The starting design was a 63-residue minibinder directed at a possible death-on-curing protein from Actinomycetes.

Target sequence: MSLWWPVFDDVQSWVTRNGFIARDWGLFDAALNRPLATIGGQEVYPTLWDKAAAFLDSIERSHPFVDGNKRVGFLMVALVLTGNGVDISHISDDDWFELIIQAAAGHLEVAEGASRIRGLVEAEGRPRA

Starting design: NPLPGETEKEQFKREFAEDVAKSIADFKEALATSERMGYSDQKVSFLKVVLTALLLVQKFFSN

The predicted pose of the binder on its target:
């Protein structure tokens, strides 16, 4: 199964067009690459859920933007799930907001975040792909 | 900046809706001109995925 993952230049252009001002583009680039990390040839974040959670964790901890880190974090999670064919149309704004706030507060380990994201996607009532 | 009486959640949703609406307009234009601009397959794929995700996210603010 191939992974769909955005490249830095495209995402940089996107967030800049939306008026997000980077405090440190290096921090954003690091956040984008962390999910693809390997150690000894093994992926550190093997599932899509792990990858999305790792990205969100990195953005919310490193704060690469002057403002809007929560919004960028949310947009990027939605983007990578959608790009990999995951249906997110049934997830409520309250559930998204809660996920983002817990990650921003530092109260959500990556593995726990991955479980939360997967749980939101797999919740009962979701339309079939 | 929060509006008078606005909760943190309300501010997030309002500011996010503004960002999403602007981004949707930009990406629709980029896709409409993509053939003329000669964008790569990778770039067109990115534009389509972003637009799809934005339209789904925009629905979160319905009602």
């Amino acid at each position: 199964m191939s992974l769909w993952w955005p490249v830095f230049d495209d995402v940089q252009s996107w967030v800049t067009r939306n008026g997000f001002i980077a405090r440190d583009w290096g921090l954003f680039d690091a956040a984008l690459n962390r999910p693809l990390a390997t150690i000894g040839g093994q992926e550190v974040y093997p599932t899509l859920w792990d990858k999305a959670a790792a990205f969100l964790d990195s953005i919310e901890r490193s704060h690469p933007f002057v403002d809007g880190n929560k919004r960028v974090g949310f947009l990027m999670v939605a983007l990578v799930l959608t790009g990999n064919g995951v249906d997110i149309s049934h997830i409520s704004d309250d559930d998204w907001f809660e996920l983002i706030i817990q990650a921003a507060a530092g109260h959500l380990e990556v593995a726990e975040g991955a479980s939360r994201i997967r749980g939101l996607v797999e919740a009962e009532g979701r339309p079939r792909a | 900046n929060p509006l008078p009486g606005e909760t943190e959640k309300e501010q997030f949703k309002r500011e996010f809706a503004e960002d999403v609406a602007k981004s949707i307009a930009d990406f629709k234009e980029a896709l409409a001109t993509s053939e003329r601009m000669g964008y790569s397959d990778q770039k067109v794929s990115f534009l389509k995925v972003v637009l799809t995700a934005l339209l789904l996210v925009q629905k979160f603010f319905s009602n």

Two binder helices lay against a largely helical face of the target. On helix 1, F12 and F16 packed around target R71 and F74, while K9, K13, E15 and D19 formed salt bridges with target D93, D94 or R71. On helix 2, F46, V49 and V50 covered a hydrophobic patch that included target W4, W14 and L79, and F60 reached target F74, D93 and W96. All structures here were computed rather than measured, so every effect on binding is a prediction.

## F12Y/S23R

The helix 1 mutant F12Y/S23R was far less likely to bind than the starting design, by the model. Binder F12 had rested against target K70, R71, F74 and F97, and binder S23 had hydrogen-bonded to target N18. The mutant could not be placed reliably on the target. Either larger side chain may have crowded its site, but their effects were not separable.

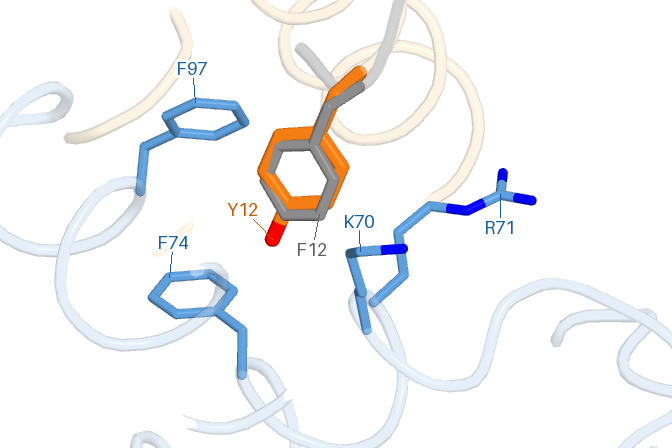
Binder F12Y, with the old side chain in gray, the new one in orange, and target K70, R71, F74 and F97 in blue. These views use one predicted model apiece and draw its polar contacts as dashes; the text counts only contacts that most of the models share.

## T52N

T52N, on helix 2, was predicted to diminish binding. The threonine had leaned on target T82, and the mutant gave no dependable binding geometry. Asparagine is more polar and lacks threonine's methyl group, so it may have suited this small packing contact less well.

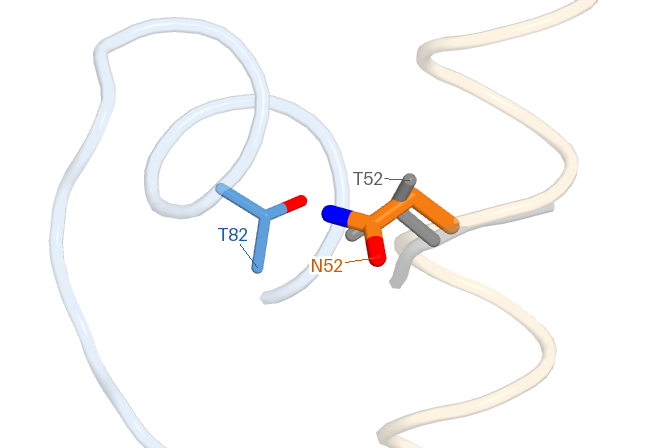
Binder T52N beside target T82.

## F12V

F12V was computed to be unfavorable. It removed the helix 1 ring that had lain among target K70, R71, F74 and F97, and the binder's placement became uncertain. Valine was probably too short to span those aromatic rings and long basic side chains.

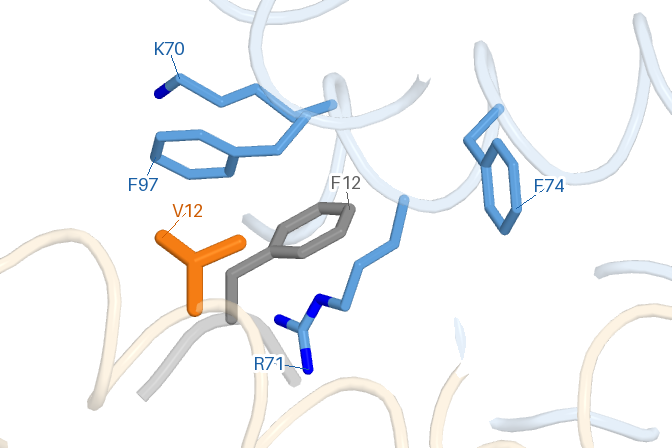
Binder F12V with target K70, R71, F74 and F97.

## D19Y

Predicted binding was essentially unchanged by D19Y on helix 1. The aspartate's salt bridge with target R71 gave way to tyrosine packing against target N18. One contact may have offset the other, and the starting sequence remained the working design.

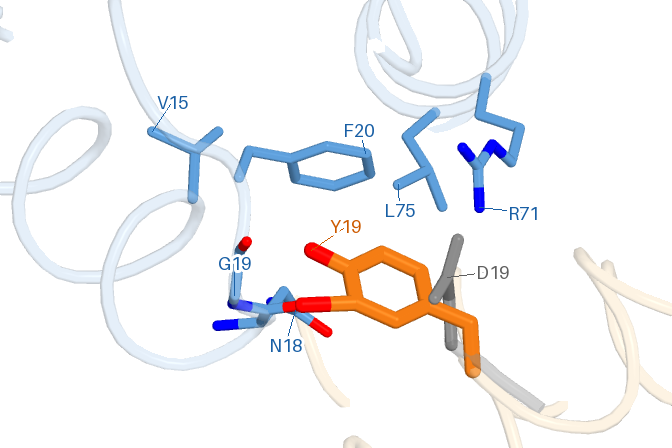
Binder D19Y near target N18, F20, R71 and L75.

## F16Y

On helix 1, F16Y was computed to be neutral. Tyrosine met target R71, F74 and L75 as phenylalanine had, suggesting room for the hydroxyl but little use for it. Elsewhere, binder F61 gained contact with target D93, and binder L56 lost contact with target S89. The mutation was not kept.

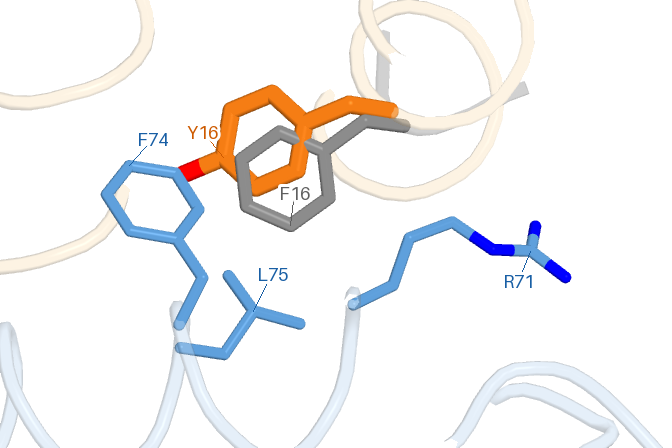
Binder F16Y with target R71, F74 and L75.

## E8L/V50W

By the model, E8L/V50W was about as likely to bind as the working design. Position 8 on helix 1 only grazed the target with either side chain. On helix 2, tryptophan kept valine's contacts with target W14 and L79 and extended to target V11 and M76. Binder S23 gained packing against target W14, but binder K43 lost its salt bridge to target D10. The broader contact brought no net advantage, and neither mutation was retained.

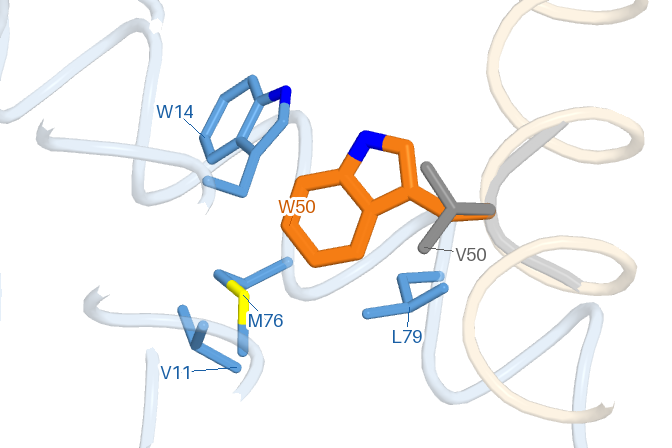
Binder V50W among target V11, W14, M76 and L79.

## V50L

V50L was predicted to boost binding. Leucine engaged the same target residues as valine, W14 and L79, so new partners did not explain the gain. Its extra carbon and longer reach plausibly filled the hydrophobic space beside helix 2 more snugly. This mutant became the working design.

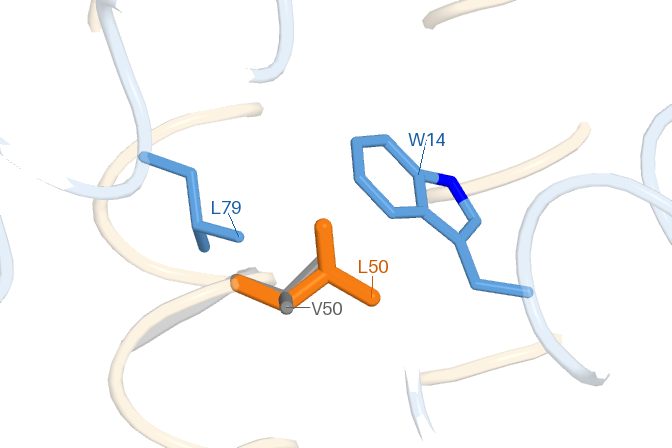
Binder V50L with target W14 and L79.

## S23F

The helix 1 mutation S23F was computed to be unfavorable. In the working design, serine hydrogen-bonded to target W14 and N18, whereas phenylalanine merely rested against N18. The site appeared to prefer a small polar group to a bulky ring, and serine stayed.

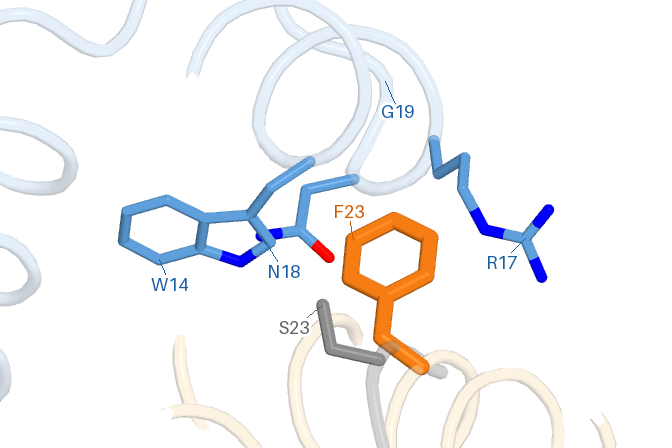
Binder S23F near target W14, R17 and N18.

## A53L

A53L made the design less likely to bind, by the model. The helix 2 alanine had touched target T82; leucine instead met target A78 and L79, and binder L56 gained contact with target I88. Despite these hydrophobic contacts, the added bulk may have fitted poorly one turn from binder L50. Alanine was retained.

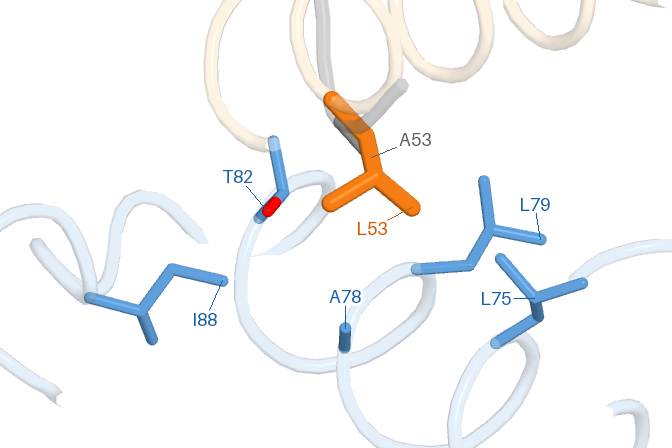
Binder A53L among target L75, A78, L79, T82 and I88.

## K9L/K13Y

K9L/K13Y left predicted binding about where it was. The helix 1 lysines had formed salt bridges with the acidic target pair D93 and D94. In their place, L9 packed against target D94 and F97, while Y13 lay against target F74 and D93 and hydrogen-bonded to the D93 backbone. Binder E8 and L56 gained packing, and binder A53 shifted from target T82 to A78. The new contacts apparently compensated for the lost charge pairs, but the working design kept its lysines.

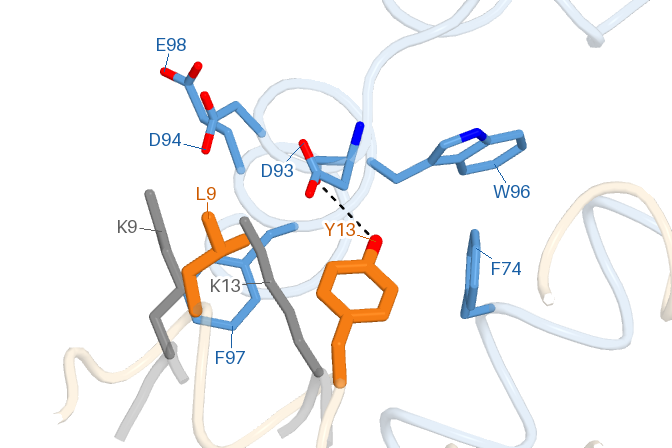
Binder K9L and K13Y with target F74, D93, D94 and F97.

## F60I

Near the end of helix 2, F60I was computed to be favorable. Phenylalanine had contacted target F74, S89 and W96, whereas isoleucine settled against target S92 and D93, where a loop enters a helix. The compact branched side chain may have fitted that junction better, although the contacts alone did not show why giving up aromatic packing helped. F60I joined V50L in the working design.

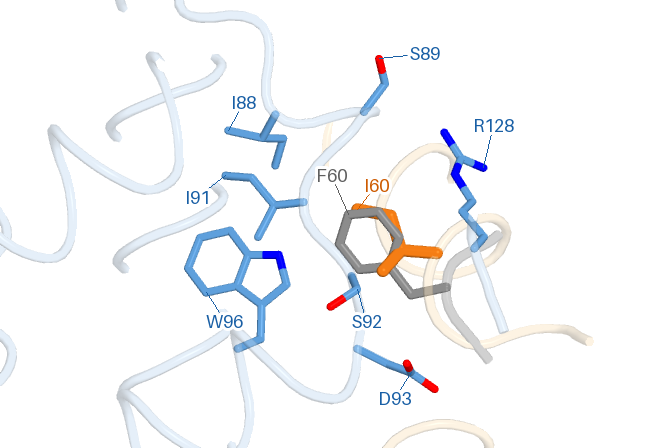
Binder F60I near target S89, S92, D93 and W96.

## F27A/L56I

The F27A/L56I mutant was more likely to bind, by the model. On helix 1, alanine gave up the ring's packing against target W14 and R17, while neighboring binder D26 formed a salt bridge with that arginine. On helix 2, isoleucine packed against target loop residues I88 and S89, which leucine had only brushed in the working design. The salt bridge, the loop packing or both could have been responsible, and the two mutations were carried forward together.

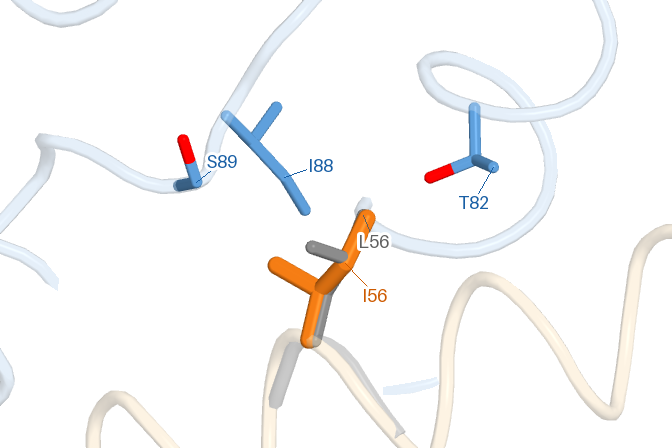
Binder L56I with target T82, I88 and S89.

## L50W

L50W was predicted to diminish binding. Tryptophan preserved the helix 2 contacts with target W14 and L79 and added target L75. As in the earlier mutant carrying tryptophan here, touching more of the target conferred no advantage. Leucine probably matched the shape of the site better and was kept.

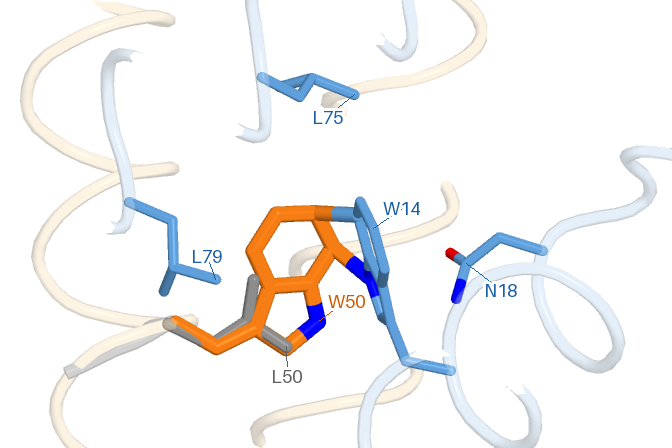
Binder L50W among target W14, N18, L75 and L79.

## E8L/S45M

The computed effect of E8L/S45M was neutral. On helix 1, glutamate had skimmed target K70, F97 and I101, and leucine found no lasting partner. On helix 2, methionine replaced serine's hydrogen bond to target W4 with a marginal contact. Neither position seemed decisive, and the working design was unchanged.

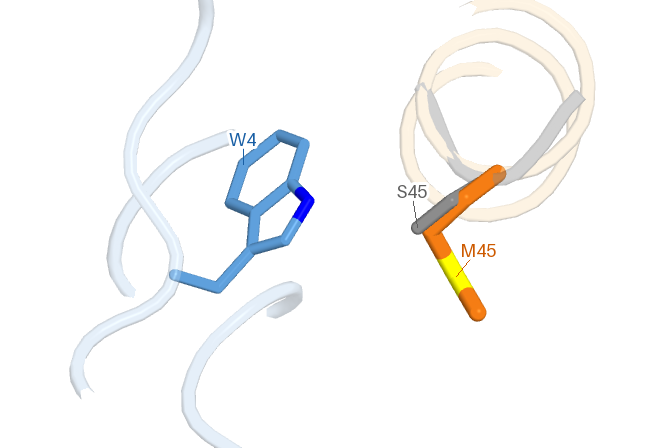
Binder S45M beside target W4.

## F16V/L54S

F16V/L54S was predicted to boost binding. On helix 1, valine held on to target R71 and F74 but no longer reached target L75. On helix 2, serine lost leucine's faint contact with that same L75. Binder F12 gained packing against target F74 and I100, as did binder E8 against target F97. Meanwhile, binder D19 lost packing against target R71, and binder S23 lost a backbone hydrogen bond to target N18.

A smaller residue at position 16 may have let F12 seat more fully, but a contribution from L54S could not be excluded. Both mutations entered the working design.

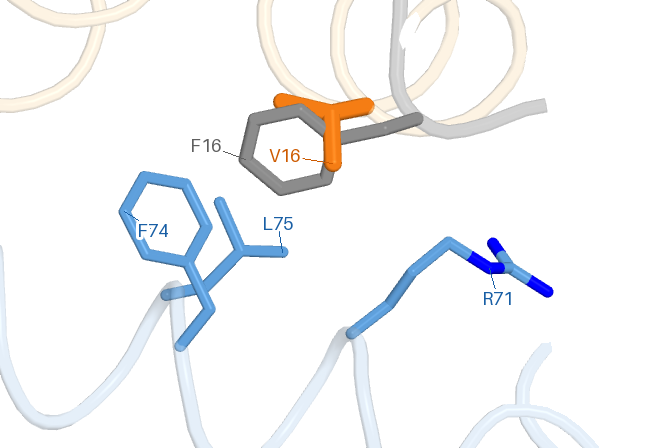
Binder F16V with target R71, F74 and L75.

## L50A/A53M

The helix 2 mutant L50A/A53M was about as likely to bind as the working design, by the model. Alanine at position 50 kept target W14 but lost target L79. Methionine at position 53 retained target L79 and T82 and extended to target W14, L75 and A78. Binder K43 and F46 gained packing, while binder S23 lost its hydrogen bond to target N18. Methionine plausibly occupied space vacated by leucine, which would explain why bulk at position 53 was tolerated here but not in A53L. The pair was not adopted.

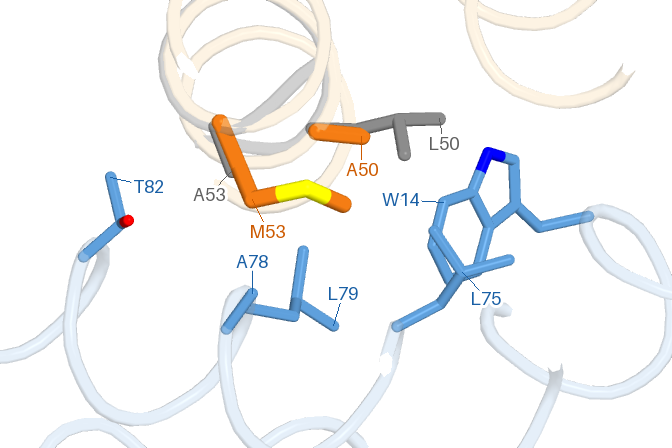
Binder L50A and A53M among target W14, L75, A78, L79 and T82.

## The final design and the target's preferences

The best design overall carried F16V/F27A/V50L/L54S/L56I/F60I. By the model, it was far more likely to bind than the starting design, and its interface was predicted with confidence.

Final design: NPLPGETEKEQFKREVAEDVAKSIADAKEALATSERMGYSDQKVSFLKVLLTASLIVQKIFSN

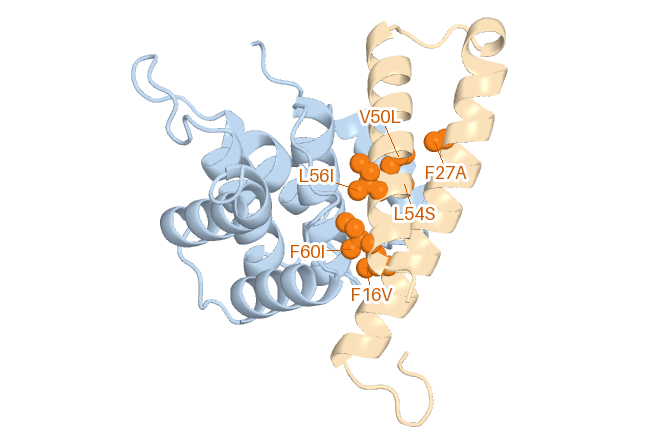
The final complex, with the target in pale blue, the binder in pale orange, and side chains that differ from the start as orange spheres.

The predictions favored a hydrophobic interface with two aromatic anchors: binder F12 against target K70, R71, F74, F97 and I100, and binder F46 against the patch around target W4 and W14. The role of F46, like that of nearby V49, was inferred from contacts alone. Around these anchors, medium-sized aliphatic residues did best, notably leucine at binder position 50 against target W14 and L79, and isoleucine at position 60 beside target S89, S92 and D93. Binder V16 and I56 fitted this pattern, although each arrived with a second mutation. Threonine at binder position 52 and, alongside L50, alanine at position 53 suited the surface around target T82.

Among the polar contacts, the predictions favored a small hydrogen-bonding residue at binder position 23, facing target W14 and N18. Complementary charges completed the interface: binder K9, K13 and K43 faced target aspartates, while binder E8, E15, D19 and D26 faced target K70, R71 or R17. The charges at binder positions 9, 13 and 19 could be exchanged for packing with little predicted effect. The changes to avoid were valine at position 12, the F12Y/S23R combination, phenylalanine at 23, asparagine at 52, tryptophan in place of L50, and leucine at 53 while L50 was present.